# Nanobody substitutions against a phage head-tail adaptor

A tryptophan on a β-strand is the most distinctive residue of this site on the phage head-tail adaptor from Bacillaceae. The binder is a nanobody (VHH). Every structure and binding outcome here is computed, and none is measured.

Target sequence: MRLTKTVYLLGEGEEVLVGWNDFGEPIYETISTKIPIQCEIEPYSSKLAENRYGIIVDVQYRLFTKPDERLKLGEKIEYKDKNYTITGVMDFDRHYEVLIKKDDA

Starting nanobody: EVQLVESGGGLVQPGGSLTLSCAASGSTSGIGLMAWYRQAPGKKRELVAGIGTDGSSHYMDSVKGRFTISRDNAKNSVYLQMNSLRAEDTAVYYCTALYTDAWTGERTVYWGQGTLVTVSS

Structure prediction before any mutation:
């Protein structure tokens, strides 16, 4: 499977030490991460998802990826500077087919 | 673009000592604060110690006086000297580096894979 596109899986981030205050107390901040995911991506629809997978979900794109357990329902994807939410993950032996819906602006 | 490799973990008796090392490689010029975290089985991950590029340091209360964090900026390495080890120090120890992109100002935290420290008789 040739994967020629990149999308970014957005984590909630992790709370990590970023410094100290004047009293020596630690300062923590949540640092967001972007994980590159190699894929193919194509326009898709809720009607196609129902016909293909038997599920009723909101969807604007389908991704083809290698198996990756980080790709889960409700996780966020960035593609071309826009945010999406995963609404379907279909696990086949050698690849995932992942459905994403566009988030409101 | 930054890789962190921890080493120095192992099995040690209570009261013993161990030195953890963490070496950074790749695009290391953006690395600032480095730190050690630990996670015991069934517990949440917790900060152990942190160290800035200027050598300033911070320790969790339970390790003060027993653990010493240090760094060698020329080698992009951070160390944790652990003395007077106790059973409750048993955990997987993780190294981190806070990275700032010089062009965008975007911050990323890099994590190592961890090194196991077991304190048991």
């Amino acid at each position: 499977m040739r994967l020629t596109k990149t999308v970014y899986l957005l984590g909630e981030g992790e709370e990590v030490l970023v410094g100290w205050n004047d009293f020596g107390e630690p300062i923590y901040e949540t640092i967001s991460t972007k994980i590159p995911i190699q894929c193919e991506i194509e326009p898709y629809s809720s009607k196609l998802a129902e016909n293909r997978y038997g599920i009723i979900v909101d969807v604007q794109y389908r991704l083809f990826t290698k198996p990756d357990e980080r790709l889960k329902l409700g996780e966020k994807i960035e593609y071309k500077d826009k945010n999406y939410t995963i609404t379907g993950v279909m696990d086949f032996d050698r690849h995932y087919e992942v459905l994403i819906k566009k988030d409101d602006a | 673009e930054v890789q962190l490799v921890e080493s120095g973990g192992g099995l040690v008796q209570p009261g013993g000592s161990l030195t953890l090392s963490c070496a950074a490689s790749g695009s290391t010029s953006g690395i600032g604060l480095m730190a050690w975290y630990r996670q015991a089985p069934g517990k949440k991950r917790e900060l152990v110690a942190g160290i800035g590029t200027d050598g300033s340091s911070h320790y969790m209360d339970s390790v003060k006086g027993r653990f010493t964090i240090s760094r060698d900026n020329a080698k992009n390495s951070v160390y944790l000297q652990m003395n007077s080890l106790r059973a409750e120090d048993t955990a997987v120890y993780y190294c981190t580096a806070l990275y700032t992109d010089a062009w965008t100002g975007e911050r990323t935290v890099y994590w190592g894979q961890g090194t196991l420290v077991t304190v048991s008789s």

Numbering runs sequentially along each chain, and residues belong to the binder unless marked as the target's.

At the start, the target's tryptophan, Trp20, meets Leu33 of CDR1 and His58 of CDR2. In the framework, Tyr37 hydrogen-bonds to the backbone of target Leu17, Leu47 rests against target Leu17 and Tyr28, and Arg45 forms a salt bridge with target Glu14. CDR3 covers target Val16, Val18 and Ile31. Each mutant is made from, and compared with, the best design so far, called the baseline.

Mutant 1. How does G52Q with L98E stack up against the baseline on predicted binding? Result: Ahead of it. Gly52 in CDR2 only grazes target Trp20, whereas glutamine supplies a side chain that lies against it. In CDR3, Leu98 gives up its packing on target Val18, and glutamate merely brushes target Val18 and Ile31. Better coverage of the tryptophan may outweigh that loss, though neither substitution is tested alone. Both are carried forward.

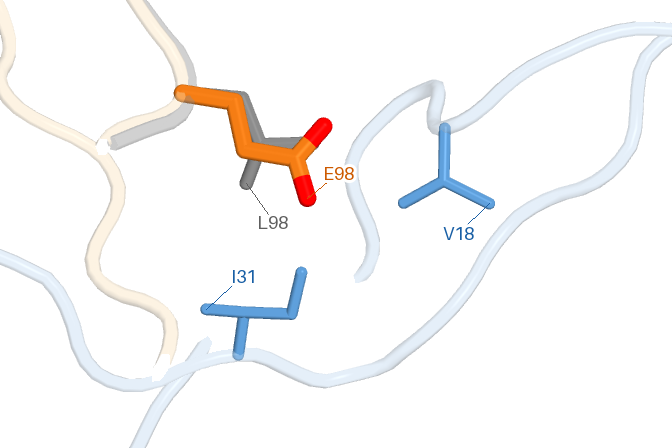
L98E near target Val18 and Ile31, with the old side chain gray, the new one orange and target residues blue. These views use one predicted model apiece and draw its polar contacts as dashes; the discussion ignores those that don't recur across predictions.

Mutant 2. Would T108K with V109N be a gain or a loss for binding? Result: A large predicted loss. The mutant has no reliable modelled pose. In the baseline's CDR3, Thr108 touches target Lys34, while Val109 covers target Val16 and Ile31 and pairs its backbone with target Ser32 and Lys34. The new lysine may repel the target's, and polar asparagine probably suits the hydrophobic patch poorly.

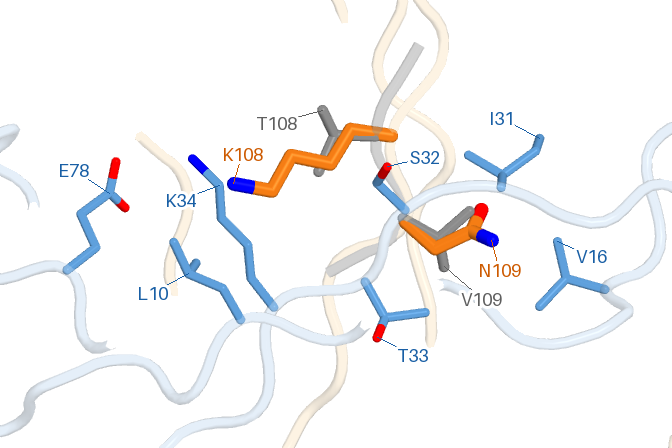
T108K and V109N beside target Val16, Ile31, Ser32 and Lys34.

Mutant 3. What is the verdict on S57I, E98D and Y110V? Result: Strongly detrimental to predicted binding. No convincing complex emerges. Ser57 in CDR2 and Glu98 make only glancing contacts in the baseline, but Tyr110 in CDR3 both lies against and hydrogen-bonds to target Lys34. Valine has neither ring nor hydroxyl, making Y110V a plausible but unproven cause.

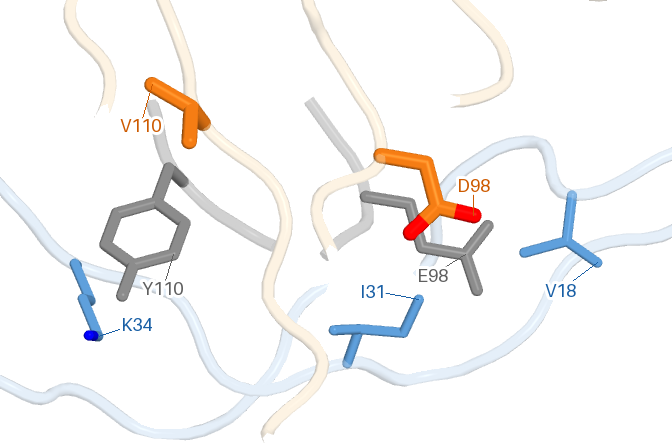
E98D and Y110V with target Val18, Ile31 and Lys34.

Mutant 4. True or false: V109T with Y110Q strengthens binding? Result: False; predicted binding gets much weaker. The binder's placement becomes uncertain. Threonine keeps valine's shape but brings a hydroxyl to target Val16 and Ile31, while glutamine removes the aromatic face beside target Lys34. This stretch of CDR3 seems to need its nonpolar surface.

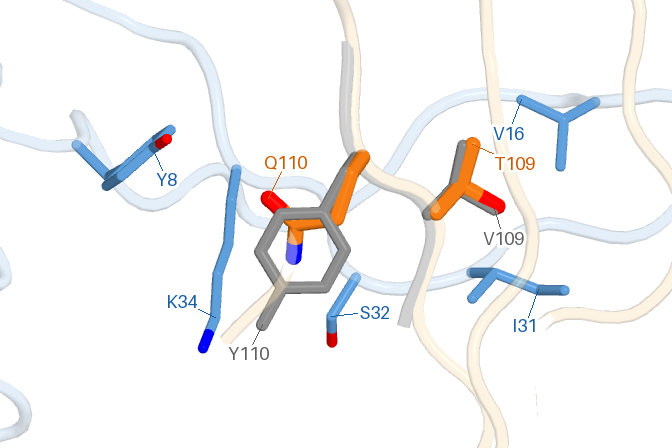
V109T and Y110Q near target Val16, Ile31 and Lys34.

Mutant 5. Can L33I with E98W be regarded as beneficial? Result: No, it is predicted to be highly detrimental. Leu33 nestles against target Leu17, Val18 and Trp20 in the baseline. Isoleucine branches closer to the backbone and may spoil that fit, while tryptophan at 98 may crowd the interface. With no dependable pose for the mutant, both ideas remain conjecture.

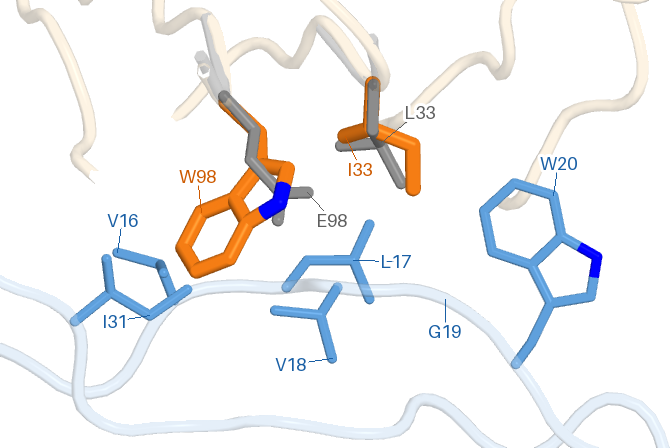
L33I and E98W among target Leu17, Val18, Trp20 and Ile31.

Mutant 6. How does the combination of T100I, R107I and V109L compare with the baseline? Result: Far behind it in predicted binding. No clear binding mode is found. Thr100 in CDR3 has no lasting contact to lose, but Arg107 forms a salt bridge with target Glu29 that isoleucine cannot make. The longer leucine at 109 may also sit less neatly on target Val16 and Ile31.

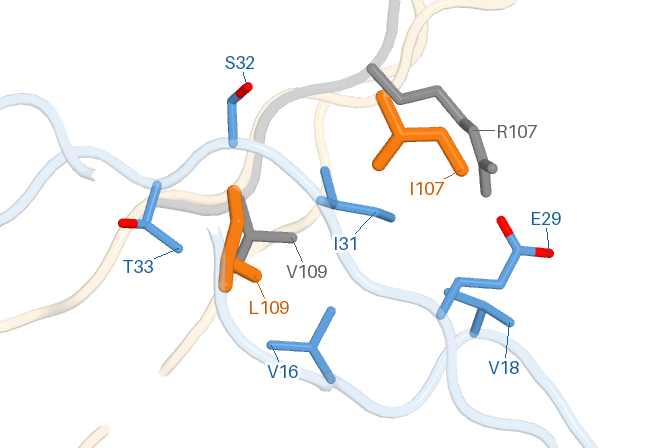
R107I and V109L beside target Val16, Glu29 and Ile31.

Mutant 7. Would L33I, R107Y and Y110V bring a gain or a loss? Result: A large loss in predicted binding. The mutant cannot be placed reliably. It alters Leu33 beside target Trp20, the Arg107 charge facing target Glu29, and the Tyr110 ring on target Lys34. With all these contacts at stake together, the damage cannot be assigned to one substitution.

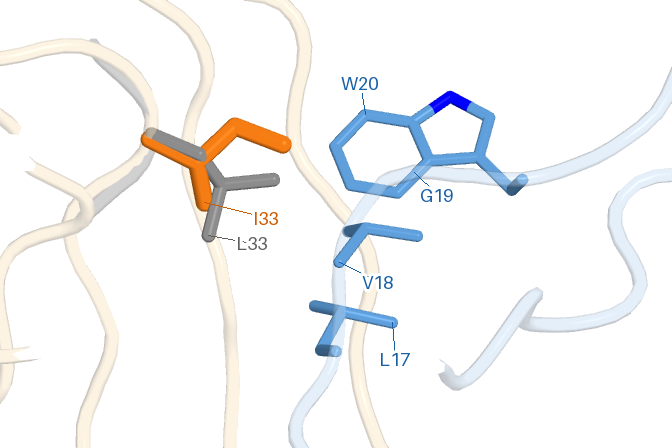
L33I beside target Leu17, Val18, Gly19 and Trp20.

Mutant 8. What is the verdict on I51Y with R107Y? Result: Severely detrimental in the prediction. Again the pose is unresolved. Ile51 in CDR2 hardly reaches target Trp20, so its contacts explain little, although a bulky tyrosine might disturb the nanobody's own packing. Tyrosine at 107 cannot keep the salt bridge to target Glu29, but its share of the loss is unknown.

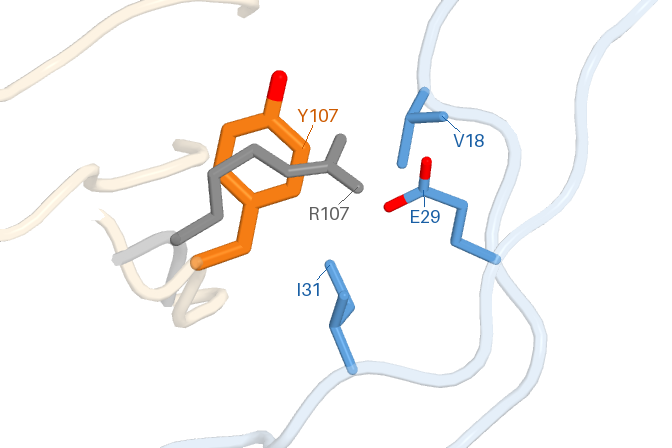
R107Y near target Val18, Glu29 and Ile31.

Mutant 9. True or false: Q52T with E98L strengthens binding? Result: False; modelled binding gets weaker. Threonine meets target Trp20 as glutamine does, and leucine packs against target Val18 and Ile31, which glutamate only skims. The contacts do not explain the decline, and they show that added hydrophobic contact is no guarantee of improvement.

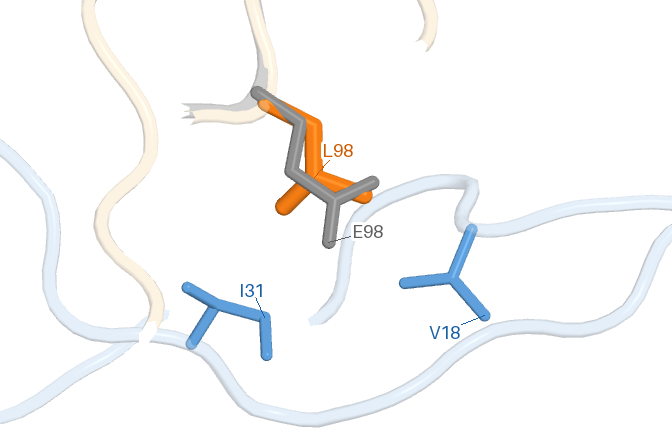
E98L with target Val18 and Ile31.

Mutant 10. Can Q52K with R107Y be regarded as beneficial? Result: Yes, predicted binding improves. Lys52 keeps the contact with target Trp20, and a long cationic side chain generally suits an aromatic ring. Tyr107 stays on target Ile31 but forfeits the salt bridge to target Glu29. Elsewhere, Glu1 gains hydrogen bonds to target Lys80 and Asp81. The source of the gain is not isolated, but the bridge is dispensable in this setting. Both substitutions enter the baseline.

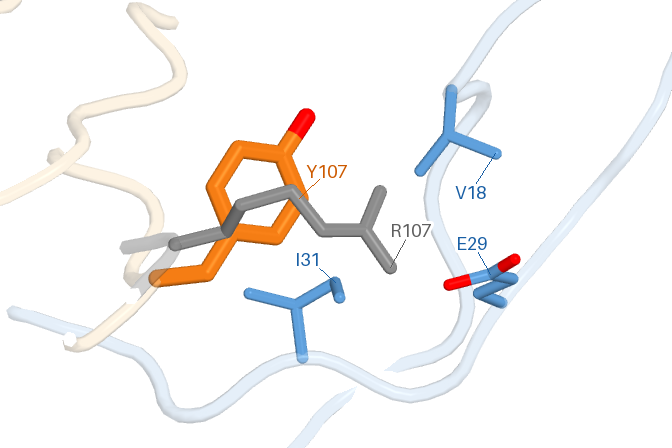
R107Y alongside target Val18, Glu29 and Ile31.

Mutant 11. How does Y107R with V109L stack up against the baseline? Result: Behind it in computed binding. Arg107 recovers the bridge to target Glu29. Position 109 keeps its backbone pairing, but its side chain shifts from target Ile31 and Thr33 to target Val16 and Ile31. Glu1 loses hydrogen bonds and Gln3 leaves target Tyr8, suggesting that the binder settles differently.

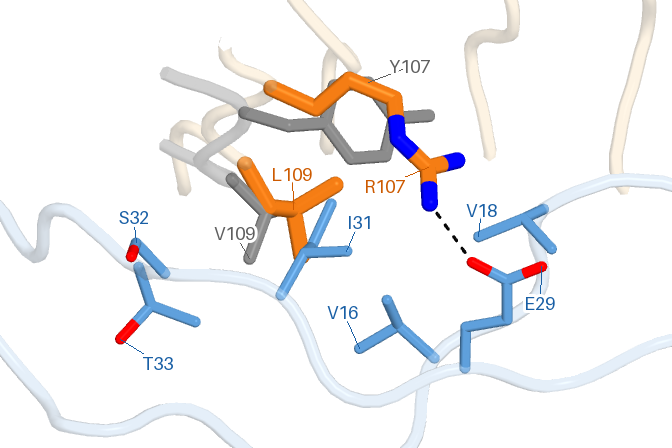
Y107R and V109L near target Val16, Glu29, Ile31 and Thr33.

Mutant 12. Would H58Y with V109L be a gain or a loss? Result: A large predicted loss. No trustworthy pose remains. In the baseline, His58 lies against target Trp20 and Pro26, and Val109 against target Ile31 and Thr33. Both replacements are larger, and leucine also lacks the β-branching that favors a strand, which may matter where the two backbones pair.

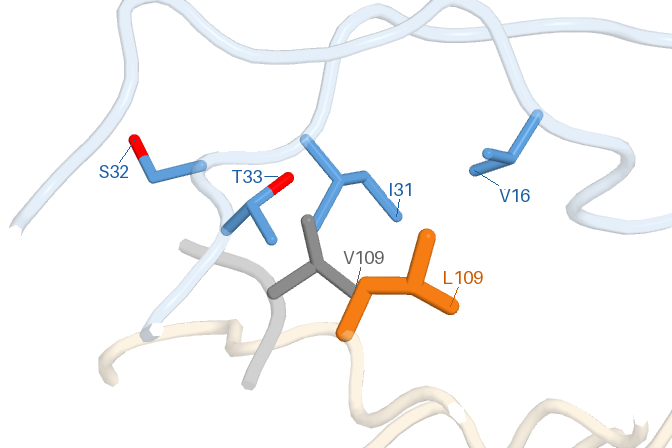
V109L among target Val16, Ile31, Ser32 and Thr33.

Mutant 13. What is the verdict on H58Y, Y107R and V109L? Result: Detrimental to predicted binding. Tyr58 retains histidine's contacts with target Trp20 and Pro26, Leu109 adds target Val16, and Arg107 regains target Glu29, while the N-terminal losses of mutant 11 recur. Only Arg107 distinguishes this sequence from mutant 12, so it softens the setback here, perhaps through its salt bridge.

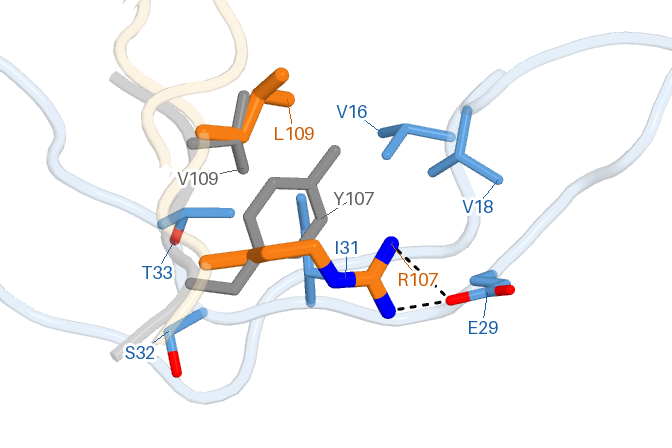
Y107R and V109L with target Val16, Glu29, Ile31 and Thr33.

Mutant 14. True or false: H58Y, Y107R and T108W together strengthen binding? Result: True, predicted binding improves. Where Thr108 touches only target Lys34, tryptophan spreads across target Leu10, Ser32, Thr33 and Lys34. Arg107 restores the bridge to target Glu29, and Tyr58 keeps a ring against target Trp20 and Pro26, although some N-terminal contacts go. Comparison with mutant 13 points to the broad Trp108, the retained Val109, or both. All three substitutions are carried forward.

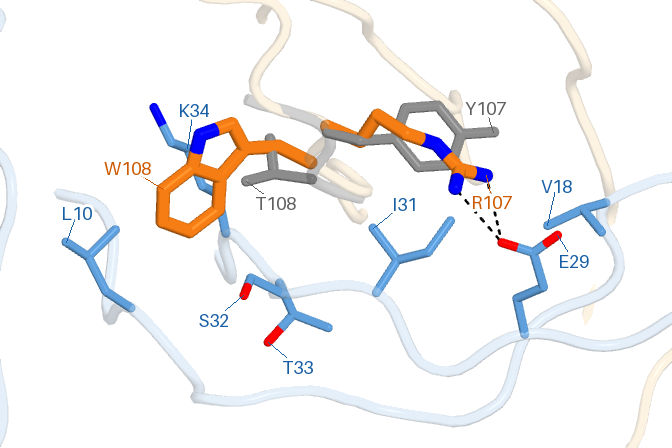
Y107R and T108W beside target Leu10, Glu29, Ile31 and Lys34.

Mutant 15. Can G50E with Y58H be regarded as beneficial? Result: No, it is expected to be very detrimental. Gly50 in CDR2 scarcely meets the target, whereas glutamate contacts target Trp20 and hydrogen-bonds to the backbone of target Gly19. However, His58 loses target Pro26, Tyr37 loses target Val16, and Leu47 loses target Tyr28. A side chain at 50 may wedge the framework away.

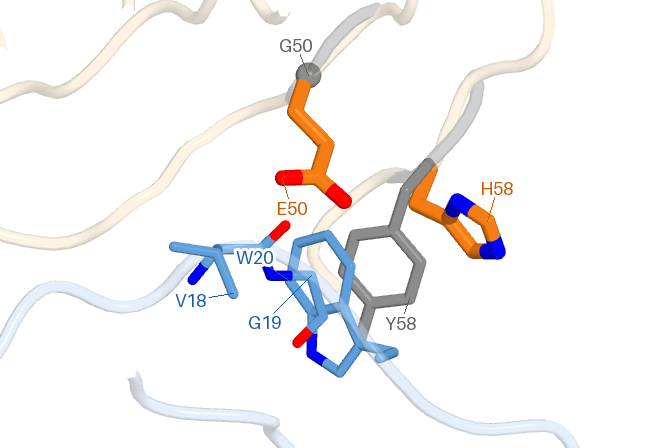
G50E and Y58H near target Val18, Gly19 and Trp20.

Mutant 16. How does the combination of Y58R, E98L and T100I compare with the baseline? Result: Behind it in predicted binding. Arg58 holds target Trp20 but lets go of target Pro26. Leu98 adds target Val18 to its contact with target Ile31, and position 100 still makes no steady contact. Aromatic rings fit well against proline, so losing the ring at 58 is one plausible cost.

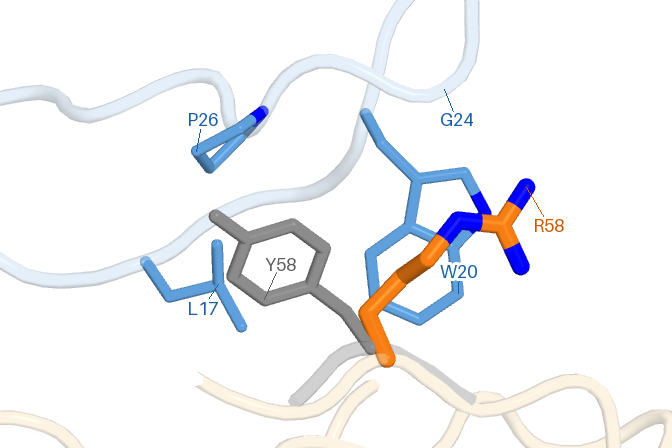
Y58R with target Leu17, Trp20, Gly24 and Pro26.

Mutant 17. Would G50M with Y58V be a gain or a loss? Result: A large loss in modelled binding. Methionine presses on target Leu17 and Trp20, which glycine only brushes, while the short Val58 misses target Pro26. Tyr37 loses both its packing on target Val16 and its hydrogen bond to target Leu17, and Leu47 leaves target Tyr28. The resemblance to mutant 15 suggests that bulk at 50 is unwelcome whatever its polarity, although both mutants also replace Tyr58.

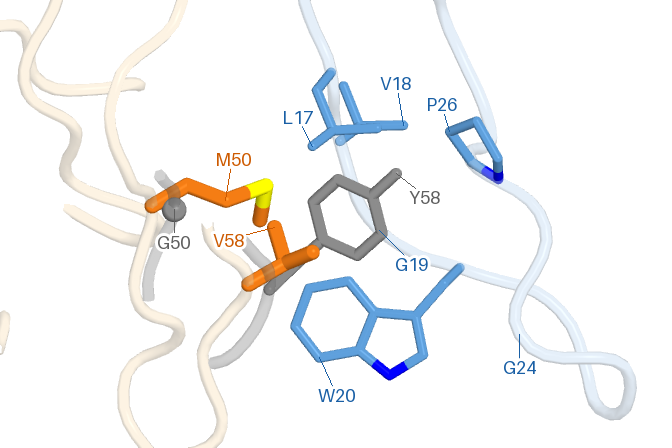
G50M and Y58V among target Leu17, Trp20 and Pro26.

The best design overall is mutant 14, which differs from the start by G52K, H58Y, L98E and T108W. It is predicted to bind far better than the starting nanobody, with a confidently modelled interface.

Final sequence: EVQLVESGGGLVQPGGSLTLSCAASGSTSGIGLMAWYRQAPGKKRELVAGIKTDGSSYYMDSVKGRFTISRDNAKNSVYLQMNSLRAEDTAVYYCTAEYTDAWTGERWVYWGQGTLVTVSS

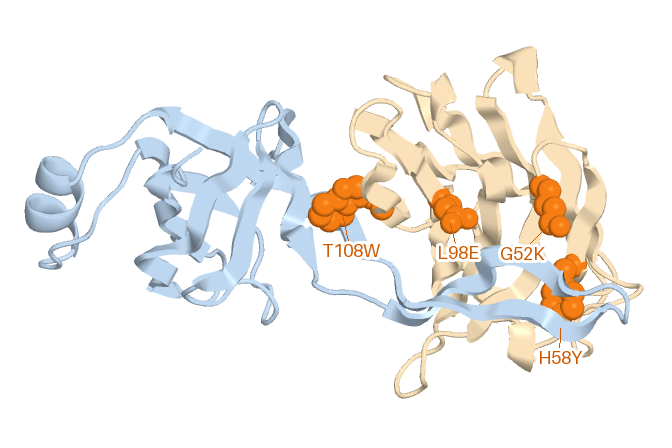
The whole final complex, with the target pale blue, the binder pale orange and side chains that differ from the start as orange spheres.

The predictions favor a binder that both surrounds target Trp20 and pairs with the target backbone at Ser32 and Lys34. Near the tryptophan, they favor a long side chain such as lysine at 52 and an aromatic ring at 58 that also reaches target Pro26. Leu33, Tyr37 and Leu47 hold the neighboring hydrophobic surface, and Arg45 matches target Glu14.

In CDR3, they favor glutamate at 98, arginine or, in some settings, tyrosine at 107, a broad tryptophan at 108, a compact valine at 109, and tyrosine at 110 against target Lys34. They disfavor combinations that add bulk at Gly50, remove the ring at 58, or replace Leu33, Glu98, Val109 or Tyr110. Because every mutant combines substitutions, these preferences at single positions remain inferences.